# Side-chain swaps in a minibinder against a Cytophagales isochorismatase

The target is an isochorismatase from Cytophagales.

Target sequence: MKALLIIDMQNGCLLPYTRRHDTPGVIGRINSLSEKFRLKKYPVIFIQHDGTAENELFPQTNDWALVADLVNHPSDILISKTAQDSFYQTSLQQTLSGFGITEIYITGSAADFCVDTTIKSALSKDYKITVISDCHTTEDKANLPAKTLIAYYNWIWSALAPTKYKVSVIKAAEFEE

Starting binder: SSSSSFTEEERERVKRRFRESLERENEGNEDGGSSVYLDEEEIELVVDLFLEEKEQNPSLQLF

Structure prediction before any mutation:
Amino acid sequence: MKALLIIDMQNGCLLPYTRRHDTPGVIGRINSLSEKFRLKKYPVIFIQHDGTAENELFPQTNDWALVADLVNHPSDILISKTAQDSFYQTSLQQTLSGFGITEIYITGSAADFCVDTTIKSALSKDYKITVISDCHTTEDKANLPAKTLIAYYNWIWSALAPTKYKVSVIKAAEFEE
Amino acid sequence: SSSSSFTEEERERVKRRFRESLERENEGNEDGGSSVYLDEEEIELVVDLFLEEKEQNPSLQLF
Repeated sequence: MKALLIIDMQNGCLLPYTRRHDTPGVIGRINSLSEKFRLKKYPVIFIQHDGTAENELFPQTNDWALVADLVNHPSDILISKTAQDSFYQTSLQQTLSGFGITEIYITGSAADFCVDTTIKSALSKDYKITVISDCHTTEDKANLPAKTLIAYYNWIWSALAPTKYKVSVIKAAEFEE
Repeated sequence: SSSSSFTEEERERVKRRFRESLERENEGNEDGGSSVYLDEEEIELVVDLFLEEKEQNPSLQLF
């Protein structure tokens, strides 16, 4: 049983779309994947960061809302988190267990923060993880262009020592049902 | 410390494998999917970052 995770694709993280690398393309590819998951009755799970402790991304504000171009449906699951790790003090693990999920597909923002932390947390929990290499994004950091960070993190994830499973990193176009 | 535990030959092998990985990813992009184009300077940067992380985390699989 497979699930799609879509991490922190919120207005306060992504707008304007020039802030992060290829945000329109990332959204489009995520929407294509989420449609495939819904057609197969696989859960689609949106993670939204509640940034109240950081004085940002206050729940039910415009900044906290998912970006309008991101497709969601009433059957999709919404989970709020307060840490970089999507599992930390959330219902995520209970939700995955309730659906009998053993394979998770990870997308979202930012590659070098919440996405990375969530991947490594899931790996330690023995999930079979597939990262979609062109469905995550980040912004420039000092002298590090966003596209180099994205390439670097895709490489890091593919190189992680396995737990029960080795992390798989594939493009959206390579996804096979 | 600026001393690397990787020889120049090892670094070049790692860089070659990384370049090949990018080429495979780009071969499937005829229909307007994402392209991962890095110039030589960007490739050098990513390789340096990875090898620095490998030194701190020996369990990373180099190949």

Nothing here rests on binding measurements; every structure and outcome is a computed prediction.

## The binder's helices and C-terminal loop

Variant p.Phe50Tyr/p.Leu60Ala behaves in the prediction as a severely compromised binder, with no reliable placement on the target. In the parent sequence, Phe50 in helix 2 lies against the target's Tyr152, Trp155, Ile156 and Ala159, while Leu60 in the C-terminal loop covers its Ala159 and Leu160. Adding a hydroxyl to this greasy patch or trimming the leucine could each be costly, and the pair cannot tell us which.

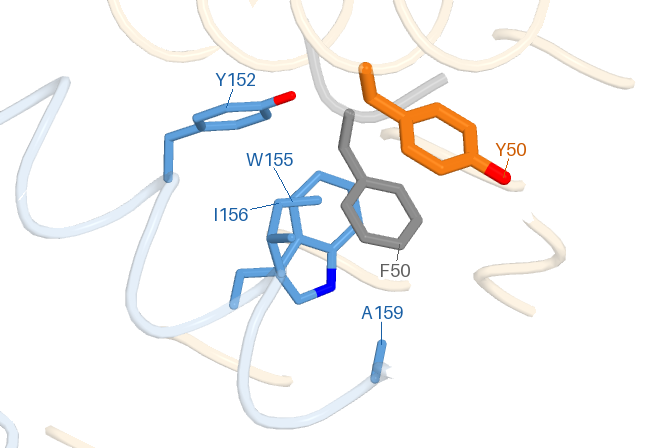
The p.Phe50Tyr swap beside target Tyr152, Trp155, Ile156 and Ala159, with the old side chain gray, the new one orange and target residues blue. Only one of the repeated predictions is pictured each time, with dashes for its possible hydrogen bonds; the description keeps to bonds found in a majority of the models.

If the binder takes on p.Phe18Leu, its engagement with the target will likely be badly impaired. Phe18 in helix 1 rests against the target's Trp155, and the leucine version yields no trustworthy complex. Leucine is still hydrophobic, so the missing ingredient is probably the broad aromatic face.

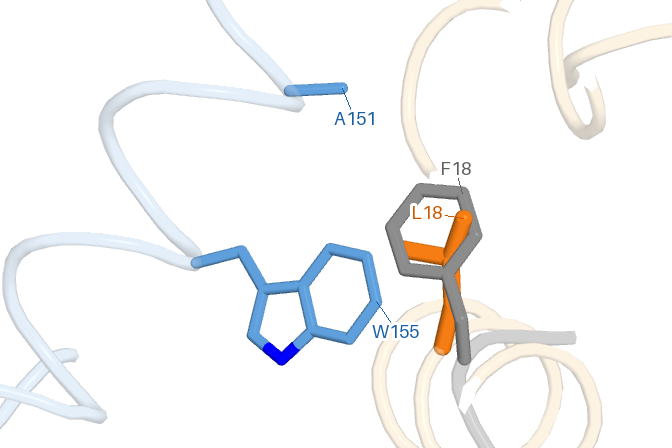
The p.Phe18Leu swap with target Ala151 and Trp155.

In silico, the p.Leu22Gln variant's affinity is on par with the parent sequence. Neither side chain at this helix 1 position makes lasting contact with the target, which may explain why a polar one is tolerated. Elsewhere, binder Val36 gains contact with target Lys147, and binder Ser34 stops nestling against target Asp134. The swap is not kept.

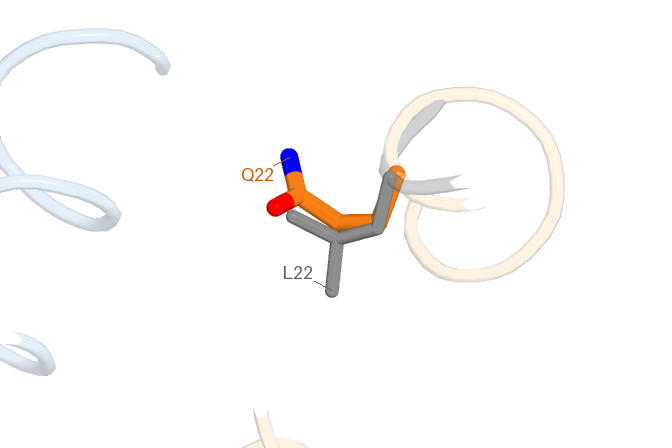
The p.Leu22Gln swap, with no target residue near enough to draw.

Variant p.Val46Lys is modelled as a far weaker binder, without a dependable pose. Val46 in helix 2 sits among the target's Thr148, Tyr152 and Trp155. A long, charged lysine would likely struggle both to fit there and to stay hydrated.

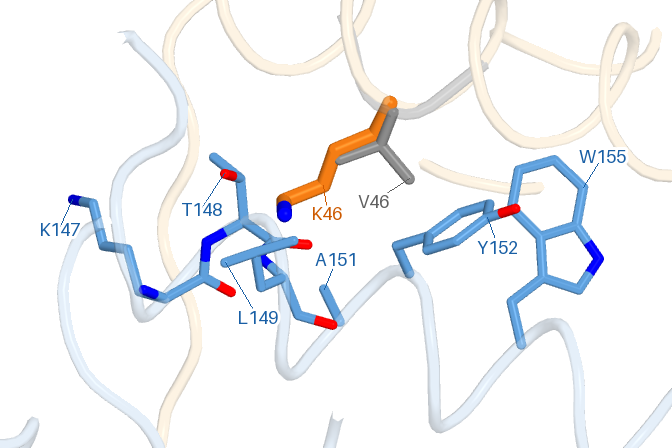
The p.Val46Lys swap overlaid on the earlier design's pose, with target residues including Thr148, Tyr152 and Trp155.

## Along the target's Lys171 and hydrophobic patch

With p.Ser35Ala, engagement will likely be preserved. Ser35, in the loop between the binder's helices, has no persistent target contact, and alanine only grazes the target's Lys171. That lysine loses its packing with binder Glu25 and its hydrogen bond to binder Asn29, apparently at little cost. The parent sequence stays.

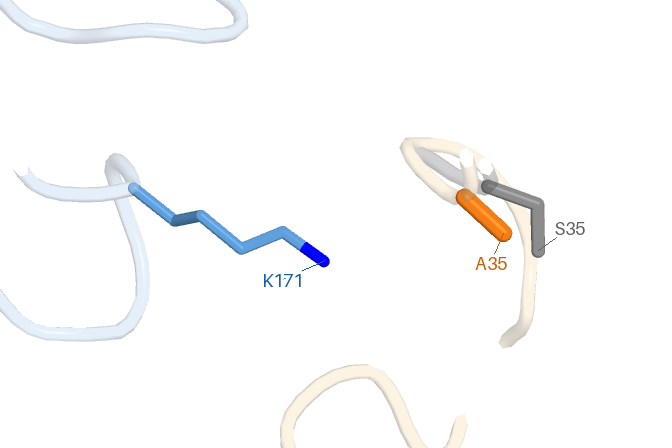
The p.Ser35Ala swap near target Lys171.

The computed affinity of p.Leu60Arg falls far below that of the parent sequence. Leucine's contacts with target Ala159 and Leu160 give way to a complex too uncertain to interpret. Both variants that replace Leu60 fare badly, suggesting a need for nonpolar bulk, although only this one isolates the position.

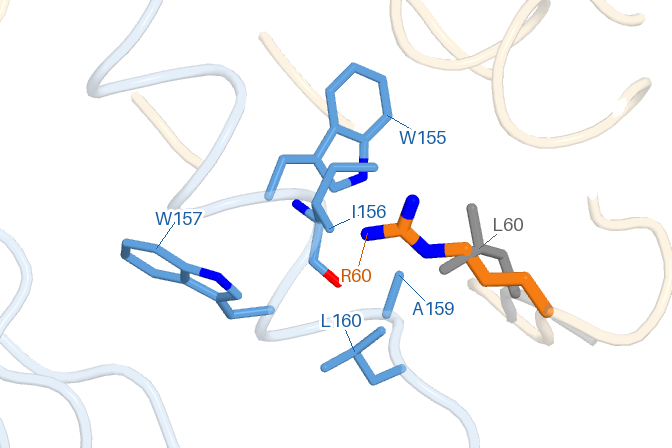
The p.Leu60Arg swap overlaid on the earlier design's pose, with target residues including Ile156, Ala159 and Leu160.

Variant p.Glu25Lys comes out as a heavily compromised binder in the model, lacking a credible docking position. Glu25 in helix 1 hydrogen-bonds to the target's Ser133 and lies along its Lys171, to which it also makes a backbone hydrogen bond. Reversing the charge plausibly disrupts the serine contact and sets two positive groups side by side.

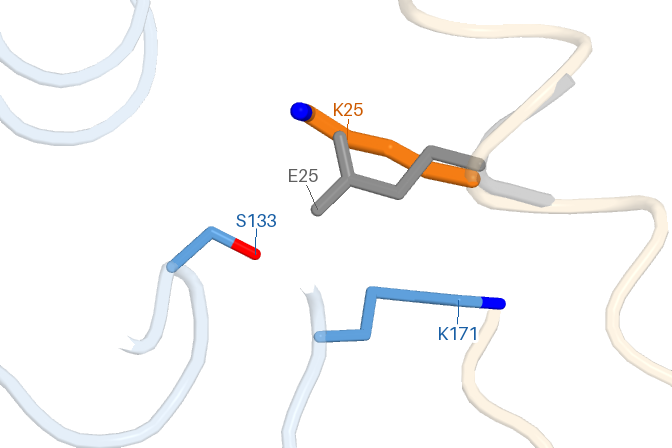
The p.Glu25Lys swap overlaid on the earlier design's pose, beside target Ser133 and Lys171.

Give the binder p.Leu49Ile and its engagement is expected to suffer greatly. Leu49 in helix 2 leans on the target's Tyr152, whereas the isomer produces no convincing complex. Isoleucine branches closer to the backbone, which might spoil the fit or the helix, but the contacts do not settle why the penalty is so large.

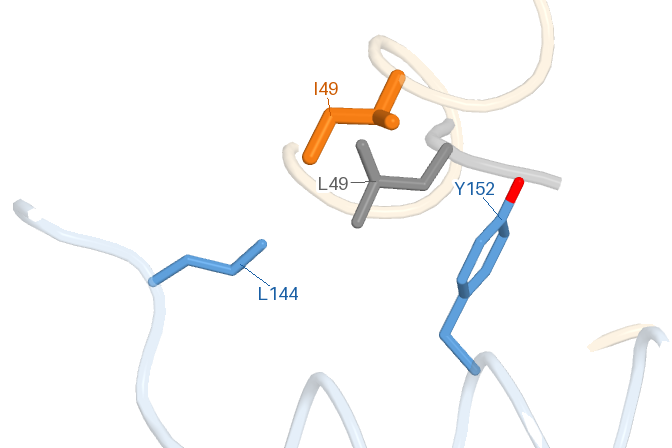
The p.Leu49Ile swap with target Leu144 and Tyr152.

## The central loop and the surface around target Trp155

In silico, the p.Val36Ile variant's affinity improves over the parent sequence. Val36 in the central loop only brushes the target's Ala151, while isoleucine settles against its Ile150. The extra carbon seems to give the loop a nonpolar foothold, even as binder Leu45 loses contact with target Thr148. This swap joins the parent sequence.

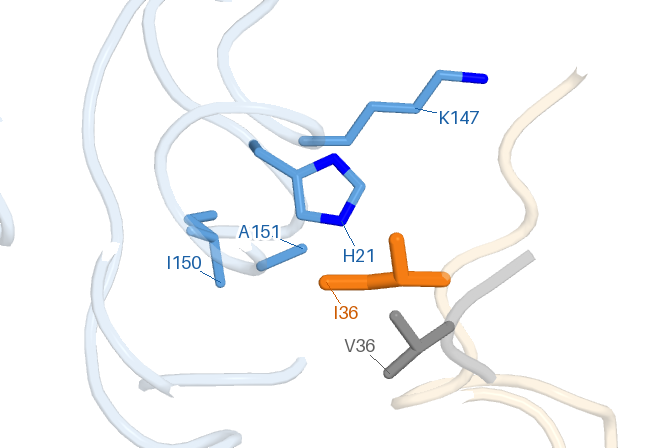
The p.Val36Ile swap with target His21, Lys147, Ile150 and Ala151.

Variant p.Phe18Leu, now on the Ile36 background, is predicted to be a much poorer binder. Leucine still reaches the target's Trp155, but binder Ile36 leaves target Ile150 for His21 and Lys147, and binder Glu25 comes close to the similarly charged target Asp134. The phenyl ring may therefore help seat the whole binder, beyond simply touching the tryptophan.

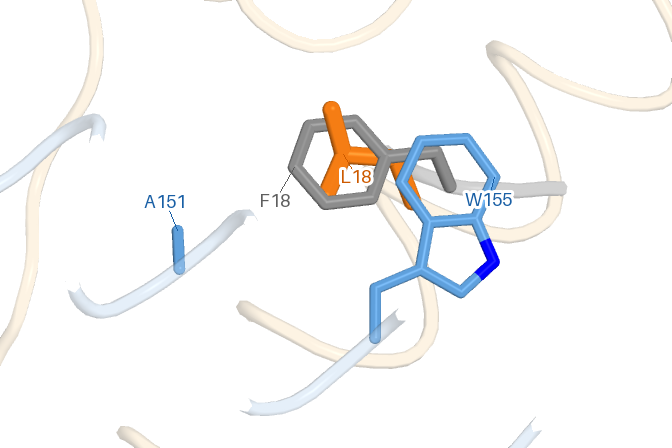
The p.Phe18Leu swap on the Ile36 background, with target Ala151 and Trp155.

If the binder takes on p.Phe50Ala, its engagement will likely be enhanced. Of phenylalanine's partners on the target (Tyr152, Trp155, Ile156 and Ala159), alanine retains only Trp155. However, binder Phe18 now reaches target Ala151, Leu60 reaches target Ile156, and Ile36 reaches target Lys147. Binder Ser34 meanwhile loses contact with target Arg29, as do Glu42 and Val46 with target Thr148.

Removing the ring may let neighboring side chains settle more comfortably, a reading compatible with the poor showing of the variant containing the larger Tyr50. Ala50 is carried forward.

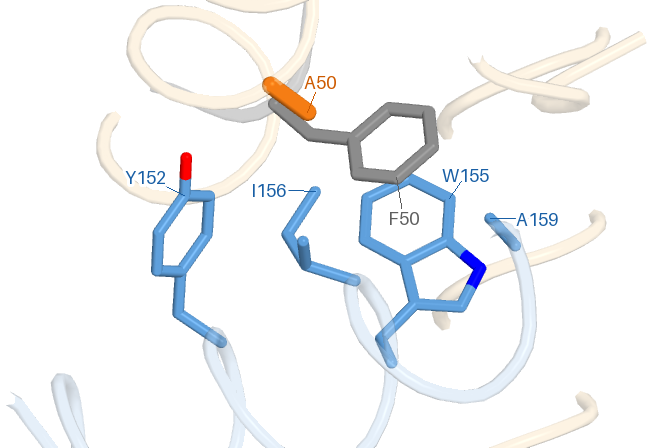
The p.Phe50Ala swap with target Tyr152, Trp155, Ile156 and Ala159.

## Polar edges and helix 1

The modelled affinity of p.Glu27Met declines relative to the parent sequence. Glu27 in the central loop makes a backbone hydrogen bond to the target's Lys171, while methionine has no lasting target contact. A new hydrogen bond from binder Ser34 to target Asp134 evidently does not compensate. Because the lost bond involves backbone, a shift in the loop is a plausible cause.

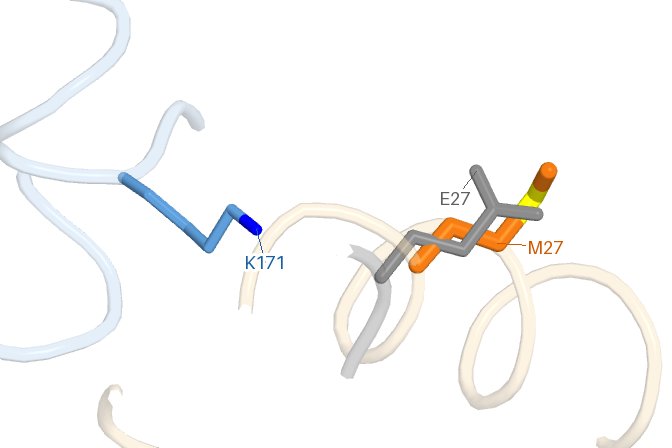
The p.Glu27Met swap near target Lys171.

Variant p.Gln61Glu is predicted to bind about as well as the parent sequence and is not adopted. This C-terminal loop position keeps its backbone-to-backbone hydrogen bond with target Ala159, loses contact with target Ala161, and trades a hydrogen bond to target Lys166 for a salt bridge. The cost of stripping water from a charge may cancel the added attraction.

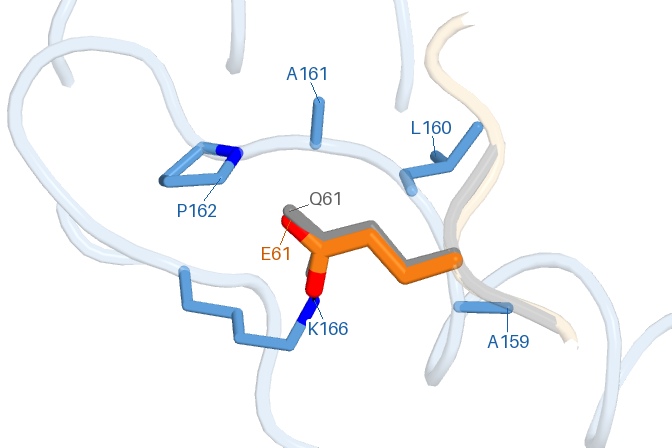
The p.Gln61Glu swap with target Ala159, Leu160, Ala161, Pro162 and Lys166.

With p.Ser21Asp/p.Leu62Phe, engagement will likely be sharply impaired. In helix 1, Ser21 skims the target's Trp155, and aspartate hydrogen-bonds to it. Near the C-terminus, Leu62 lies against the same tryptophan, and phenylalanine adds target Ala159. Yet binder Phe18 loses target Ala151, and binder Glu27 and Asn29 lose their hydrogen bonds to target Lys171. Either a charge beside the hydrophobic patch or crowding by the new ring could be responsible.

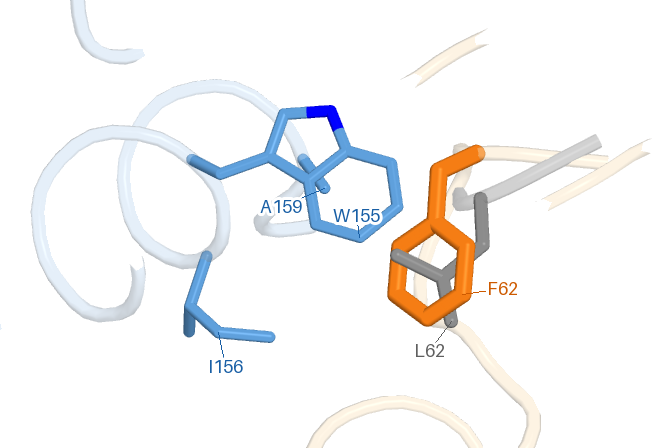
The p.Leu62Phe swap with target Trp155, Ile156 and Ala159.

In silico, p.Glu27Phe roughly matches the affinity of the parent sequence, which stays unchanged. Phenylalanine keeps the backbone hydrogen bond to target Lys171 that methionine loses. The acid itself thus looks dispensable, and loop geometry may matter more.

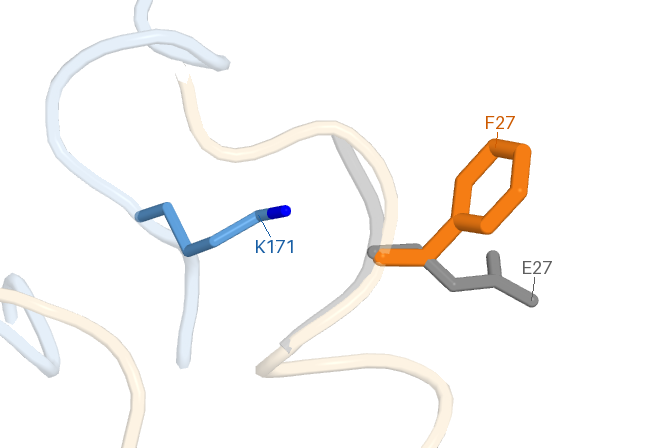
The p.Glu27Phe swap near target Lys171.

Variant p.Val14Leu/p.Arg24Phe, with both swaps in helix 1, is computed to be a weaker binder. Leu14 contacts the target's Trp155 as valine does. Arg24 only grazes target Lys171, and phenylalanine grazes both it and target Glu174. Binder Leu49 also gains a backbone hydrogen bond to target Tyr152. These contacts do not explain the decline, and neither swap can be singled out.

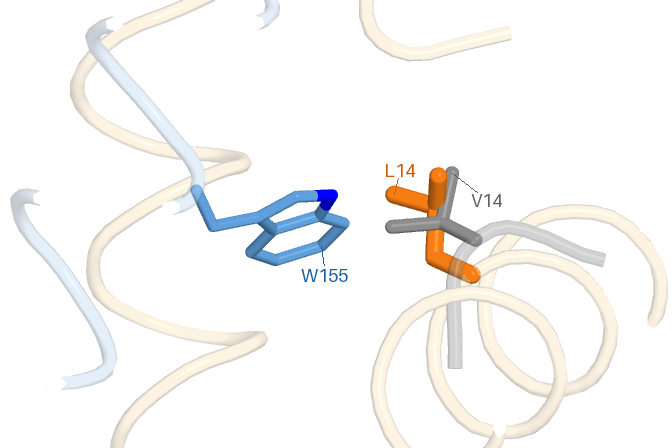
The p.Val14Leu swap beside target Trp155.

If the binder takes on p.Val14Ala/p.Ser21Phe, its engagement is expected to be enhanced. Shortening position 14 leaves only a faint contact with the target's Trp155, while position 21 goes from skimming that tryptophan to lying across the target's Asn154, Trp155 and Ser158. Binder Ser34 gains hydrogen bonds to target Asp134 and Lys171. On the other side of the ledger, binder Glu27 and Asn29 lose their bonds to Lys171, Ile36 leaves target Lys147, and Glu25 approaches the negative charge of target Glu174.

The new ring may cover the target better than serine or aspartate can, with alanine perhaps making room, but neither swap is tested alone. Both are kept.

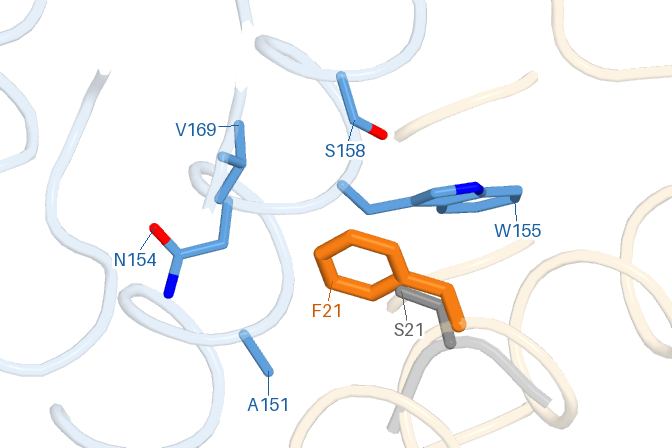
The p.Ser21Phe swap with target Ala151, Asn154, Trp155, Ser158 and Val169.

## What this target wants from a binder

The best design overall combines p.Val14Ala/p.Ser21Phe/p.Val36Ile/p.Phe50Ala. It is predicted to bind far better than the starting binder, and its interface is modelled with confidence.

Final binder: SSSSSFTEEERERAKRRFREFLERENEGNEDGGSSIYLDEEEIELVVDLALEEKEQNPSLQLF

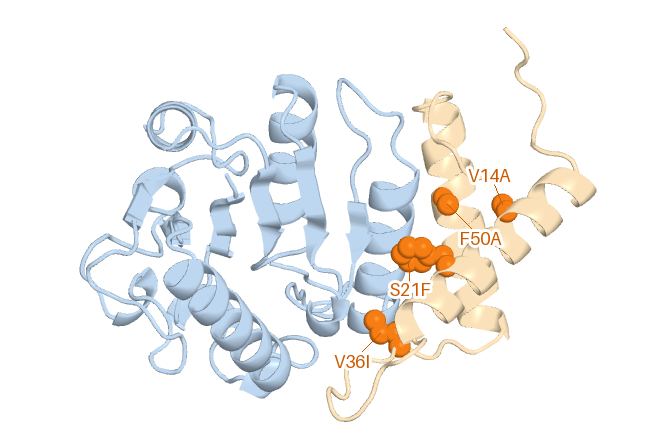
The whole final complex, with the target pale blue, the binder pale orange and side chains that differ from the start as orange spheres.

The predictions favor a well-fitted hydrophobic collar around the target's Trp155, supplied by binder Phe18, Phe21, Val46, Ala50 and Leu62. They prefer an aromatic ring at 18, a compact nonpolar group at 46 and a small one at 50. Phe21 is supported only together with Ala14. Around this core, they favor binder Leu49 against target Tyr152, Leu60 across target Ile156, Ala159 and Leu160, and Ile36 against target Ile150.

At the polar rim, they favor keeping binder Glu25 beside target Ser133 and Lys171. Binder Gln61 or Glu61 serves about equally with target Ala159 and Lys166. The final model also has binder Ser34 hydrogen-bonded to target Asp134 and Lys171, and binder Tyr37, Leu38 and Glu42 gathered around target Lys147, though no variant tests those positions.

The predictions argue against positive charge at binder positions 25, 46 and 60, leucine at 18, isoleucine at 49 and methionine at 27. They also warn against choosing a side chain for its own contacts alone: Ala50 touches less of the target than Phe50, yet gives the better predicted binder.